A minibinder for a DUF2384 domain-containing protein from Legionella

The target is a DUF2384 domain-containing protein from Legionella, and the sequence shown may be one domain of it.

Target: MQTNIRSLQSIPDEVVWKSLTNLVERFDLKESEARILMGDMPRSTYTSHKAKLNRDQKERVSYLLGIYKSLRILFEDGEQARTWINRKNDLPPFKGLTPKEYMLEGGMVRLADVRKFLDFWRGY
Starting binder: DDEGENAYDSFGKVVERFKEKVRKVLKEGKEKGMSKEEVRKKIRKLLKDYKKKQKKFLKKYLYNV

This is the structural model for those sequences.
């Protein structure tokens, strides 16, 4: 992944859609969950996999990709990495929610919160 | 909350101590004219020790929650 902002907006929509598709598969997300995480993406837009993606949507995919990559670093076992978002976590910011529940209940700030949580445990 | 604060505080201290040790190695390397490889070797040892401590926290607060 690019380590800076320059590549986010220059990434072709089709590459971002492919990344989203892979993330949905890796995290075993339902269509409804994926659409919520993309900022309440309309179903027709989601199923097209061809719609032009706006900046917010590309940022959301970037956060989700960063979350997945951090999990793969933190967990030696890929199954443990992929399922983490479904495990209840008592630490802030989750306070008893699963990370998936936490992200589904809010906007892009919550995606960033999960990314920061994982960055902390990576030692950043 | 108490458990959350203790977890963050405790791991935060581990991270800060690791960063301080790295800073000291870099300062020593500059002062003694150490090779890049010798500095890397010392930092790798520090990183290994840090990773052991990190793994204990991950097991308690990330894997098991």
């Amino acid at each position: 992944m690019q380590t800076n902002i320059r590549s986010l907006q220059s990434i072709p929509d089709e590459v971002v859609w492919k990344s989203l598709t892979n993330l949905v598969e890796r995290f075993d997300l339902k269509e409804s969950e994926a659409r919520i995480l993309m900022g309440d993406m309309p179903r027709s837009t989601y199923t097209s996999h061809k719609a032009k993606l706006n900046r917010d949507q590309k940022e959301r995919v970037s956060y989700l990709l960063g979350i997945y990559k951090s999990l793969r670093i933190l967990f030696e076992d890929g199954e443990q990495a992929r399922t983490w978002i479904n495990r209840k976590n008592d630490l802030p910011p989750f306070k008893g929610l699963t990370p998936k529940e936490y992200m589904l209940e809010g906007g892009m700030v919550r995606l960033a919160d999960v990314r920061k949580f994982l960055d902390f445990w990576r030692g950043y | 909350d108490d458990e959350g604060e203790n977890a963050y505080d405790s791991f935060g201290k581990v991270v800060e101590r690791f960063k301080e040790k790295v800073r000291k190695v870099l300062k020593e390397g500059k002062e003694k004219g150490m090779s890049k490889e010798e500095v890397r070797k010392k930092i790798r040892k520090l990183l290994k020790d840090y990773k052991k401590k990190q793994k204990k926290f991950l097991k308690k607060y990330l894997y098991n929650v």

Every structure and every binding effect described here was computed, not measured, and however plausible they look, they remain predictions.

The first round combined three mutations in the binder, F11I, G12V and Y50Q, and the starting binder served as the template. On helix 1, F11 packed against the target's F120 and W121, while its neighbor G12 only grazed F120. On helix 2, Y50 made slight contact with the target's R122 and G123. F11I, G12V and Y50Q / the target: strongly unfavorable, by prediction. The modelled complex lost any trustworthy placement, and the template stayed as it was. Two aromatic rings were given up together, which may have cost contact with an aromatic surface, but the three changes cannot be separated.

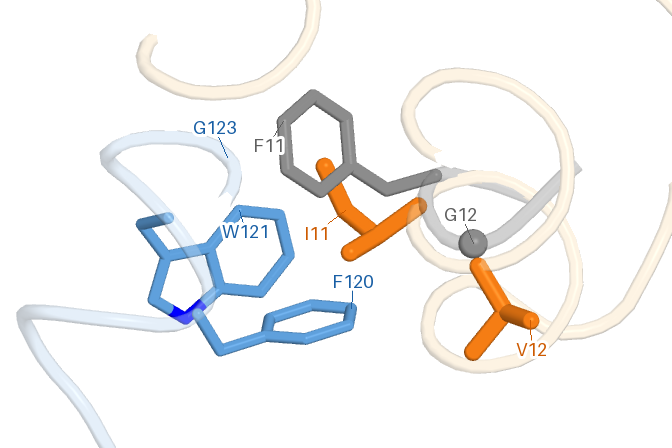
F11I and G12V near the target's F120, W121 and G123, with the old side chains gray, the new ones orange, the target's residues blue, and the variant laid onto the earlier pose. The close-ups each come from a single predicted structure, whose polar contacts are dashed; only those that persist from model to model count as bonds in the text.

The next round tested A7F, L58W and Y61H. A7, on helix 1, lay lightly against the target's L91 and W121. On helix 2, L58 packed on L74 and W121, and Y61 on L91 and W121. In silico, the trio should greatly lower affinity for the target. No reliable pose emerged, so the template was kept. Two of the new side chains were much larger than the old, and crowding is a possible cause, though the set does not show which mutation did the harm.

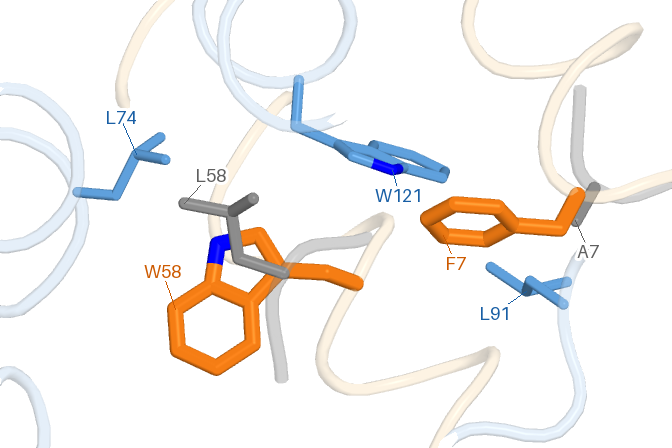
L58W and A7F beside the target's L74, L91 and W121, with the variant laid onto the earlier pose.

A third set joined A7L and Y8W on helix 1 to V65I in the loop at the end of the chain. A7 touched L91 and W121 only lightly. Y8 was far more engaged: its side chain hydrogen-bonded to the backbone of the target's P92 and packed on P92, F117, F120 and W121. V65 rested on N89. With A7L, Y8W and V65I, the association of this binder with the target seemed, in the model, to deteriorate severely. The binding position could not be predicted with confidence, and the template did not change. Tryptophan lacks tyrosine's hydroxyl, so the bond to P92 may have been missed, but the blame stays shared.

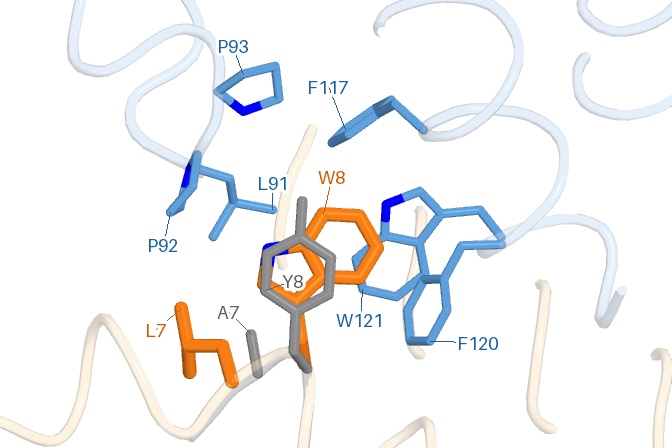
Y8W and A7L among the target's L91, P92, P93, F117, F120 and W121, with the variant laid onto the earlier pose.

Next came G4K, K55S and Y61V. G4, near the start of helix 1, brushed L91 and P92. K55, on helix 2, formed a salt bridge with the target's E76, and Y61 packed on L91 and W121. With G4K, K55S and Y61V, predicted binding weakened greatly. The complex could not be placed dependably, and the template was retained. Serine carries no charge to pair with E76, which probably hurt, although the other two mutations may have contributed as much.

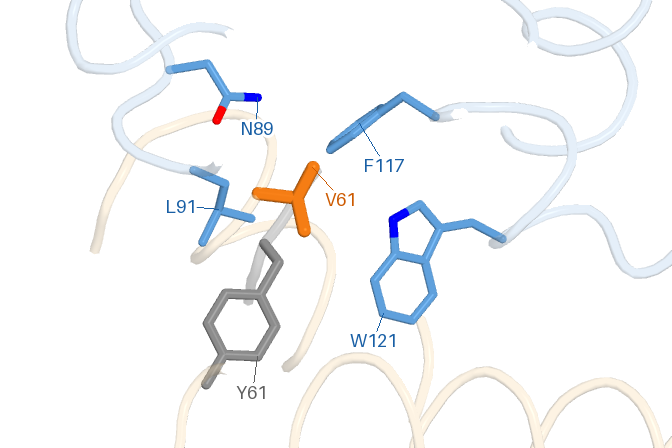
Y61V near the target's N89, L91, F117 and W121.

The following round changed a single residue, L58Y. On helix 2, L58 sat against the target's L74 and W121. On the matter of L58Y, modelled binding suffered badly. The interface was no longer predicted with any certainty, and the template stood. With nothing else altered, the loss belongs to this mutation. Tyrosine is bulkier than leucine and brings a polar hydroxyl, and either trait may suit this greasy contact poorly.

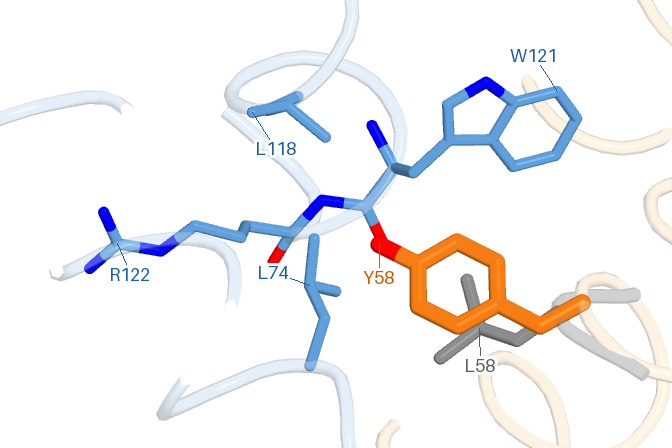
L58Y by the target's L74, L118, W121 and R122, with the variant laid onto the earlier pose.

Then Y8E was paired with Y63M. Y8 made the bond to P92 and the broad packing already described. Y63, near the end of helix 2, used its side chain to hydrogen-bond to the backbone of L74 and also packed on F75. For this binder, Y8E and Y63M were predicted to hinder binding severely. No dependable arrangement of the two proteins was found, and the template was unchanged. Glutamate puts a negative charge where an aromatic ring had met mostly nonpolar residues, a likely handicap, but Y63M may also have done damage.

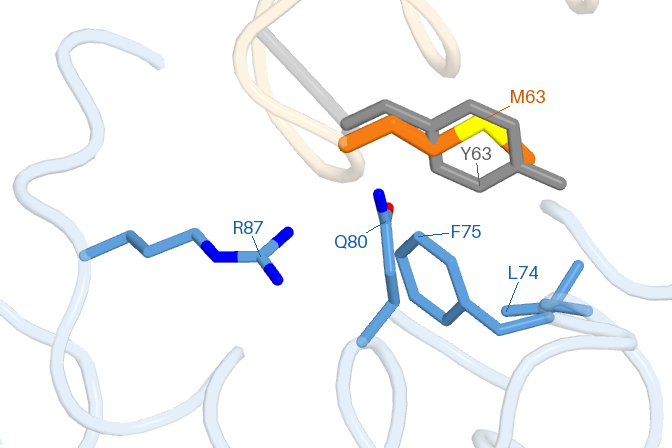
Y63M near the target's L74, F75, Q80 and R87.

Another triple mutation brought Y8W, F11L and Y61L. All three original residues were aromatic and all three packed on W121. Y8 and F11 also met F120, and Y61 also met L91. Y8W, F11L and Y61L / the target: strongly unfavorable, as computed. The pose again became untrustworthy, and the template was carried on. Leucine is nonpolar but has no ring to lay against tryptophan, which may explain part of the loss. The individual shares are unknown.

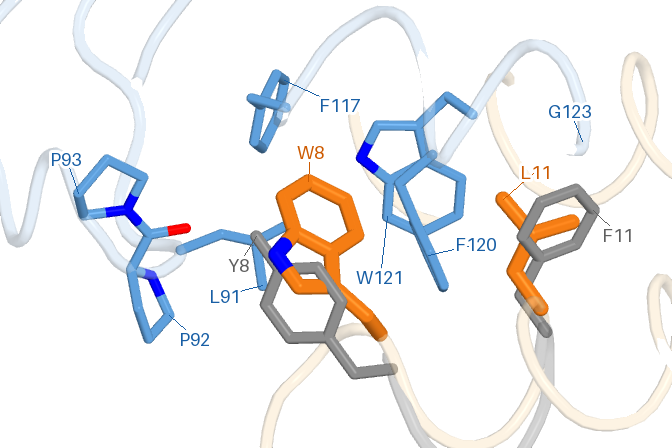
Y8W and F11L near the target's L91, P92, P93, F117, F120, W121 and G123, with the variant laid onto the earlier pose.

Q54F was tested alone. On helix 2, the side chain of Q54 hydrogen-bonded to the backbone of the target's W121. In silico, Q54F should lower affinity for the target, a plain loss and not a drastic one. The placement of the variant was uncertain, and the template remained. Phenylalanine's side chain cannot hydrogen-bond as glutamine's does, so the lost bond is a reasonable explanation.

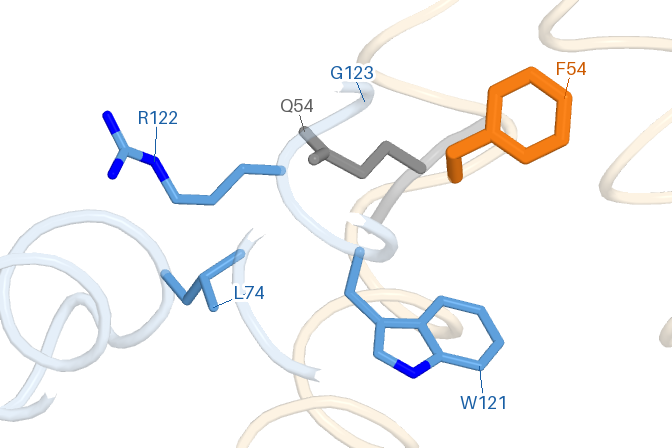
Q54F near the target's L74, W121, R122 and G123, with the variant laid onto the earlier pose.

The next combination was G4N, Y8R and F57L. G4 lightly touched L91 and P92, Y8 held its bond and packing around P92, and F57, on helix 2, packed on W121. With G4N, Y8R and F57L, the association of this binder with the target seemed, by prediction, to deteriorate greatly. No confident interface survived, and the template was left alone. Arginine's positive charge probably fits the nonpolar surroundings of position 8 badly, though F57L also removed a ring and the effects are mixed.

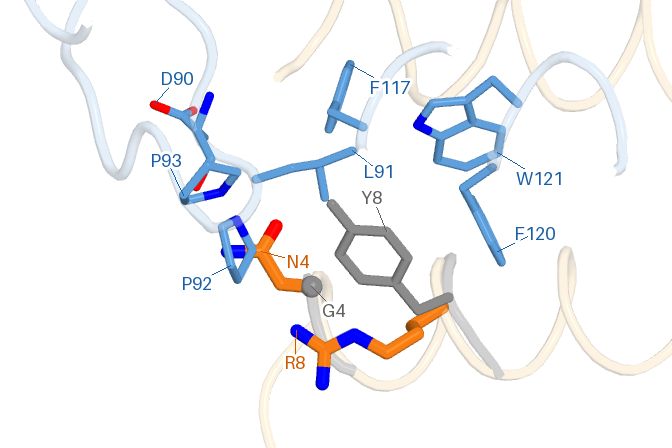
Y8R and G4N among the target's D90, L91, P92, P93, F117, F120 and W121, with the variant laid onto the earlier pose.

Two small mutations on helix 1 followed, D2E and G12A. D2 had no steady contact with the target, and G12 only skimmed F120. With D2E and G12A, predicted binding improved, and both mutations entered the template. E2 still had no steady contact, while A12 now packed on F120. Alanine's methyl group offers a little nonpolar surface that glycine lacks, which makes G12A the likelier source of the gain, although the two were not tested apart.

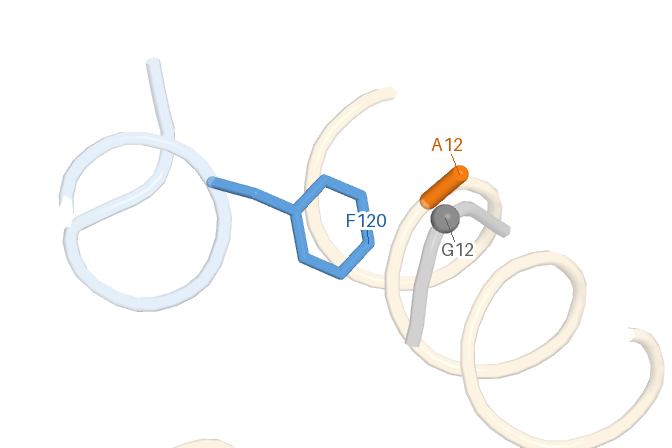
G12A against the target's F120.

From this new template, V15R, Q54R and L62A were made together. V15, on helix 1, packed on G123. Q54 bonded to the backbone of W121, and L62, late in helix 2, packed on L74, F75, F117 and W121. On the matter of V15R, Q54R and L62A, modelled binding suffered badly. The predicted complex lost its definition, and the template stayed. Alanine is much smaller than leucine and may have left a gap among those four residues, but the arginines cannot be excused.

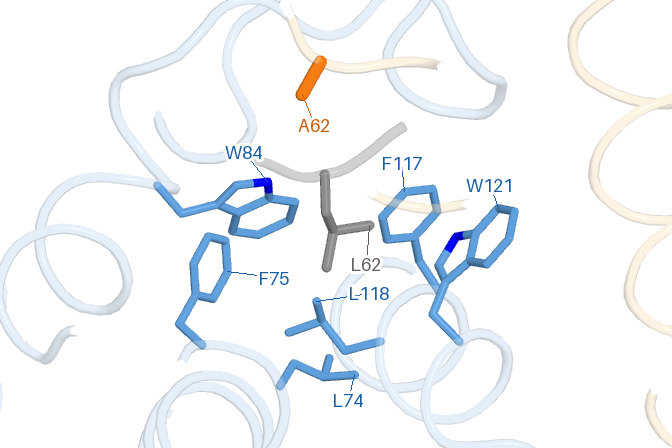
L62A among the target's L74, F75, W84, F117, L118 and W121, with the variant laid onto the earlier pose.

Q54R was then tested by itself, replacing the glutamine that bonded to the backbone of W121. For this binder, Q54R was predicted to hinder binding, to a plain degree, and the template kept Q54. This time the pose was clear: R54 hydrogen-bonded to the backbone of the target's R122. One bond had replaced another, so the contacts alone do not explain the loss.

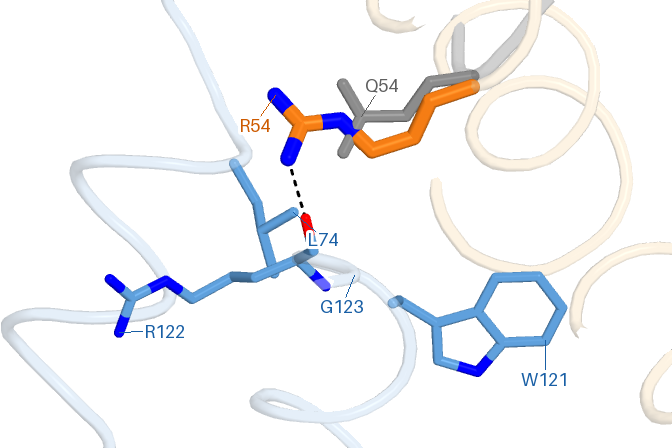
Q54R near the target's L74, W121, R122 and G123.

The same Q54R returned in company with Y50F and F57Y, all on helix 2. Y50 lightly touched R122 and G123, Q54 bonded to the backbone of W121, and F57 packed on W121. Y50F, Q54R and F57Y / the target: favorable, by prediction. All three joined the template. F50 now packed on the target's Y124, as did the binder's unchanged L47, while R54 bonded to the backbone of R122 and Y57 kept its packing on W121. Since Q54R alone had scored as a loss on the same template, the gain must depend on one or both partners. The new nonpolar contact with Y124 is a plausible source.

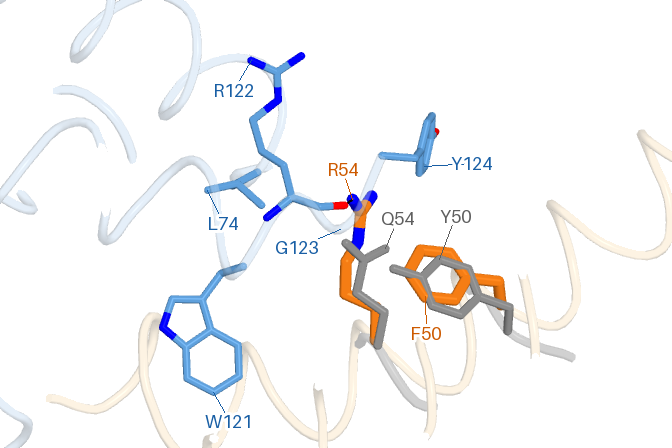
Q54R and Y50F near the target's L74, W121, R122, G123 and Y124.

Next, Y8K, F18Y and F50Y were combined. Y8 still had its bond to P92 and its wide packing, while F18, on helix 1, and F50 both packed on Y124. In silico, the three should greatly lower affinity for the target, and the template was not altered. K8 kept only F120, and Y18 lost steady contact. Y50 stayed on Y124 and gained a bond to the backbone of R122, while Y61's own backbone lost its hydrogen bond to N89. Lysine's charged, flexible chain probably replaces a tyrosine poorly here, but F18Y also cost contact.

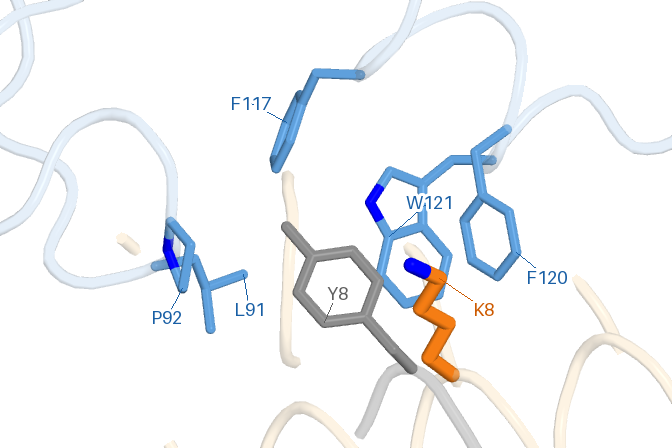
Y8K among the target's L91, P92, F117, F120 and W121.

A milder pair was V15L with K55R. V15 packed on G123, and K55 held its salt bridge with E76. With V15L and K55R, the association of this binder with the target seemed, in the model, to deteriorate, though not drastically. The template kept V15 and K55. L15 still packed on G123 and R55 still paired with E76, so the listed contacts do not account for the decline.

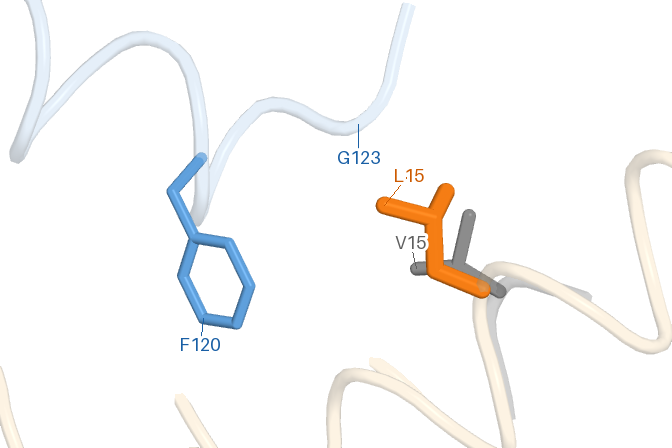
V15L near the target's F120 and G123.

Then came Y8K, F11W and Y57M. Y8 bonded to P92 and packed on its four neighbors, F11 packed on F120 and W121, and Y57 on W121. With Y8K, F11W and Y57M, predicted binding weakened greatly. The variant had no believable pose, and the template held. Lysine again put a charge in a largely nonpolar spot, a probable burden, yet the other two mutations could also have contributed.

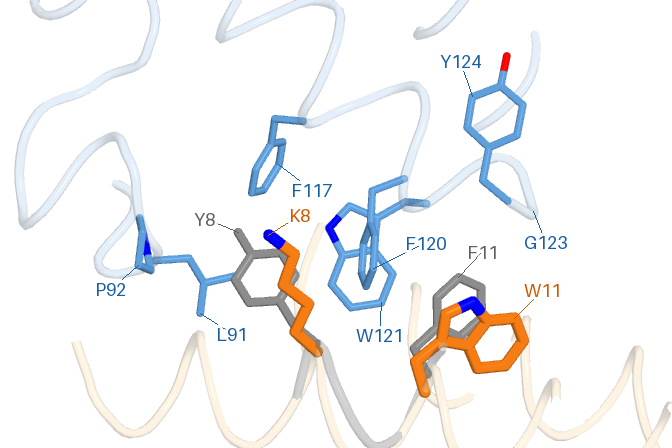
Y8K and F11W near the target's L91, P92, F117, F120, W121, G123 and Y124.

G4Y was a single mutation near the start of helix 1, where G4 had only faint contact with L91. On the matter of G4Y, modelled binding improved, and Y4 entered the template. Y4 packed on L91, P92 and W121, and R54 gained packing on L74. There was a price: Y8 lost its bond to P92 and its packing on W121, and Y61's backbone lost its bond to N89. The broad aromatic side chain, where glycine has none, probably more than repaid those losses.

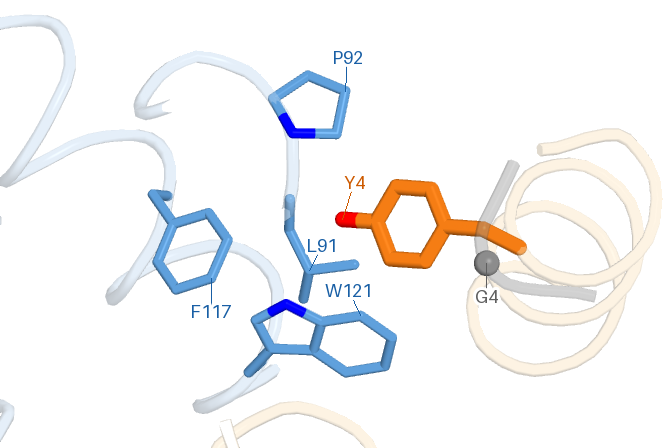
G4Y near the target's L91, P92, F117 and W121.

The last round paired Y8G with N64P. Y8 now packed only on F120, and N64, in the end loop, had no steady contact. For this binder, Y8G and N64P were predicted to hinder binding severely, and the template was kept. The pose could not be trusted. Glycine has no side chain to cover F120, which may have mattered, but proline's effect on the loop was not separated from it.

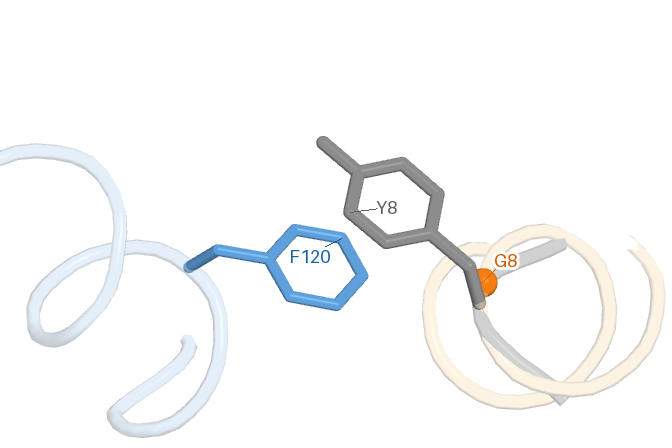
Y8G near the target's F120, with the variant laid onto the earlier pose.

The best design therefore carried D2E, G4Y, G12A, Y50F, Q54R and F57Y, and was predicted to bind far better than the starting binder.

Final binder: DEEYENAYDSFAKVVERFKEKVRKVLKEGKEKGMSKEEVRKKIRKLLKDFKKKRKKYLKKYLYNV

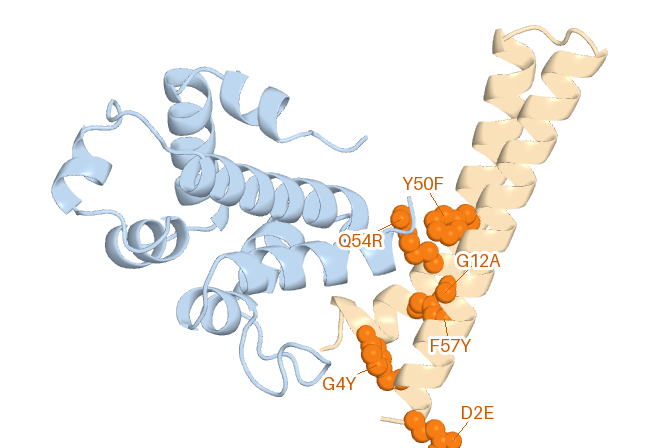
The whole final complex, with the target pale blue, the binder pale orange, and the side chains that differ from the start shown as orange spheres.

What this target wants, as far as the predictions go, is a largely nonpolar face with a few well-placed polar contacts. The target's W121 is its center, met in the final model by Y4, F11, Y57, L58 and Y61. Position 58 has the clearest rule: the predictions favor leucine, since tyrosine alone was heavily penalized and tryptophan failed in a group. Position 4 rewards a tyrosine that reaches L91, P92 and W121; lysine and asparagine there appeared only in failing sets.

The predictions favor keeping aromatic residues at 8, 11 and 61. Every set that replaced them failed, including sets with tryptophan at 8 or 11, but always with other mutations present, so the evidence is suggestive only. Leucine at 62, against L74, F75 and W84, and tyrosine at 63, bonded to the backbone of L74, deserve the same cautious respect. Position 12 seems to want something small: alanine came with a gain, valine with a failed set.

At the edge, phenylalanine at 50 suits the target's Y124, and position 57 accepts tyrosine, while leucine and methionine there came only with losses. Position 54 depends on its surroundings: arginine was unfavorable alone yet part of a favorable trio, and phenylalanine was unfavorable. A positive charge at 55 can pair with E76, and lysine is the safer choice, since arginine kept the salt bridge within a pair that still lost. Valine at 15 is likewise best left in place. Above all, the predictions advise against charge at position 8 and against judging a mutation by its contacts alone.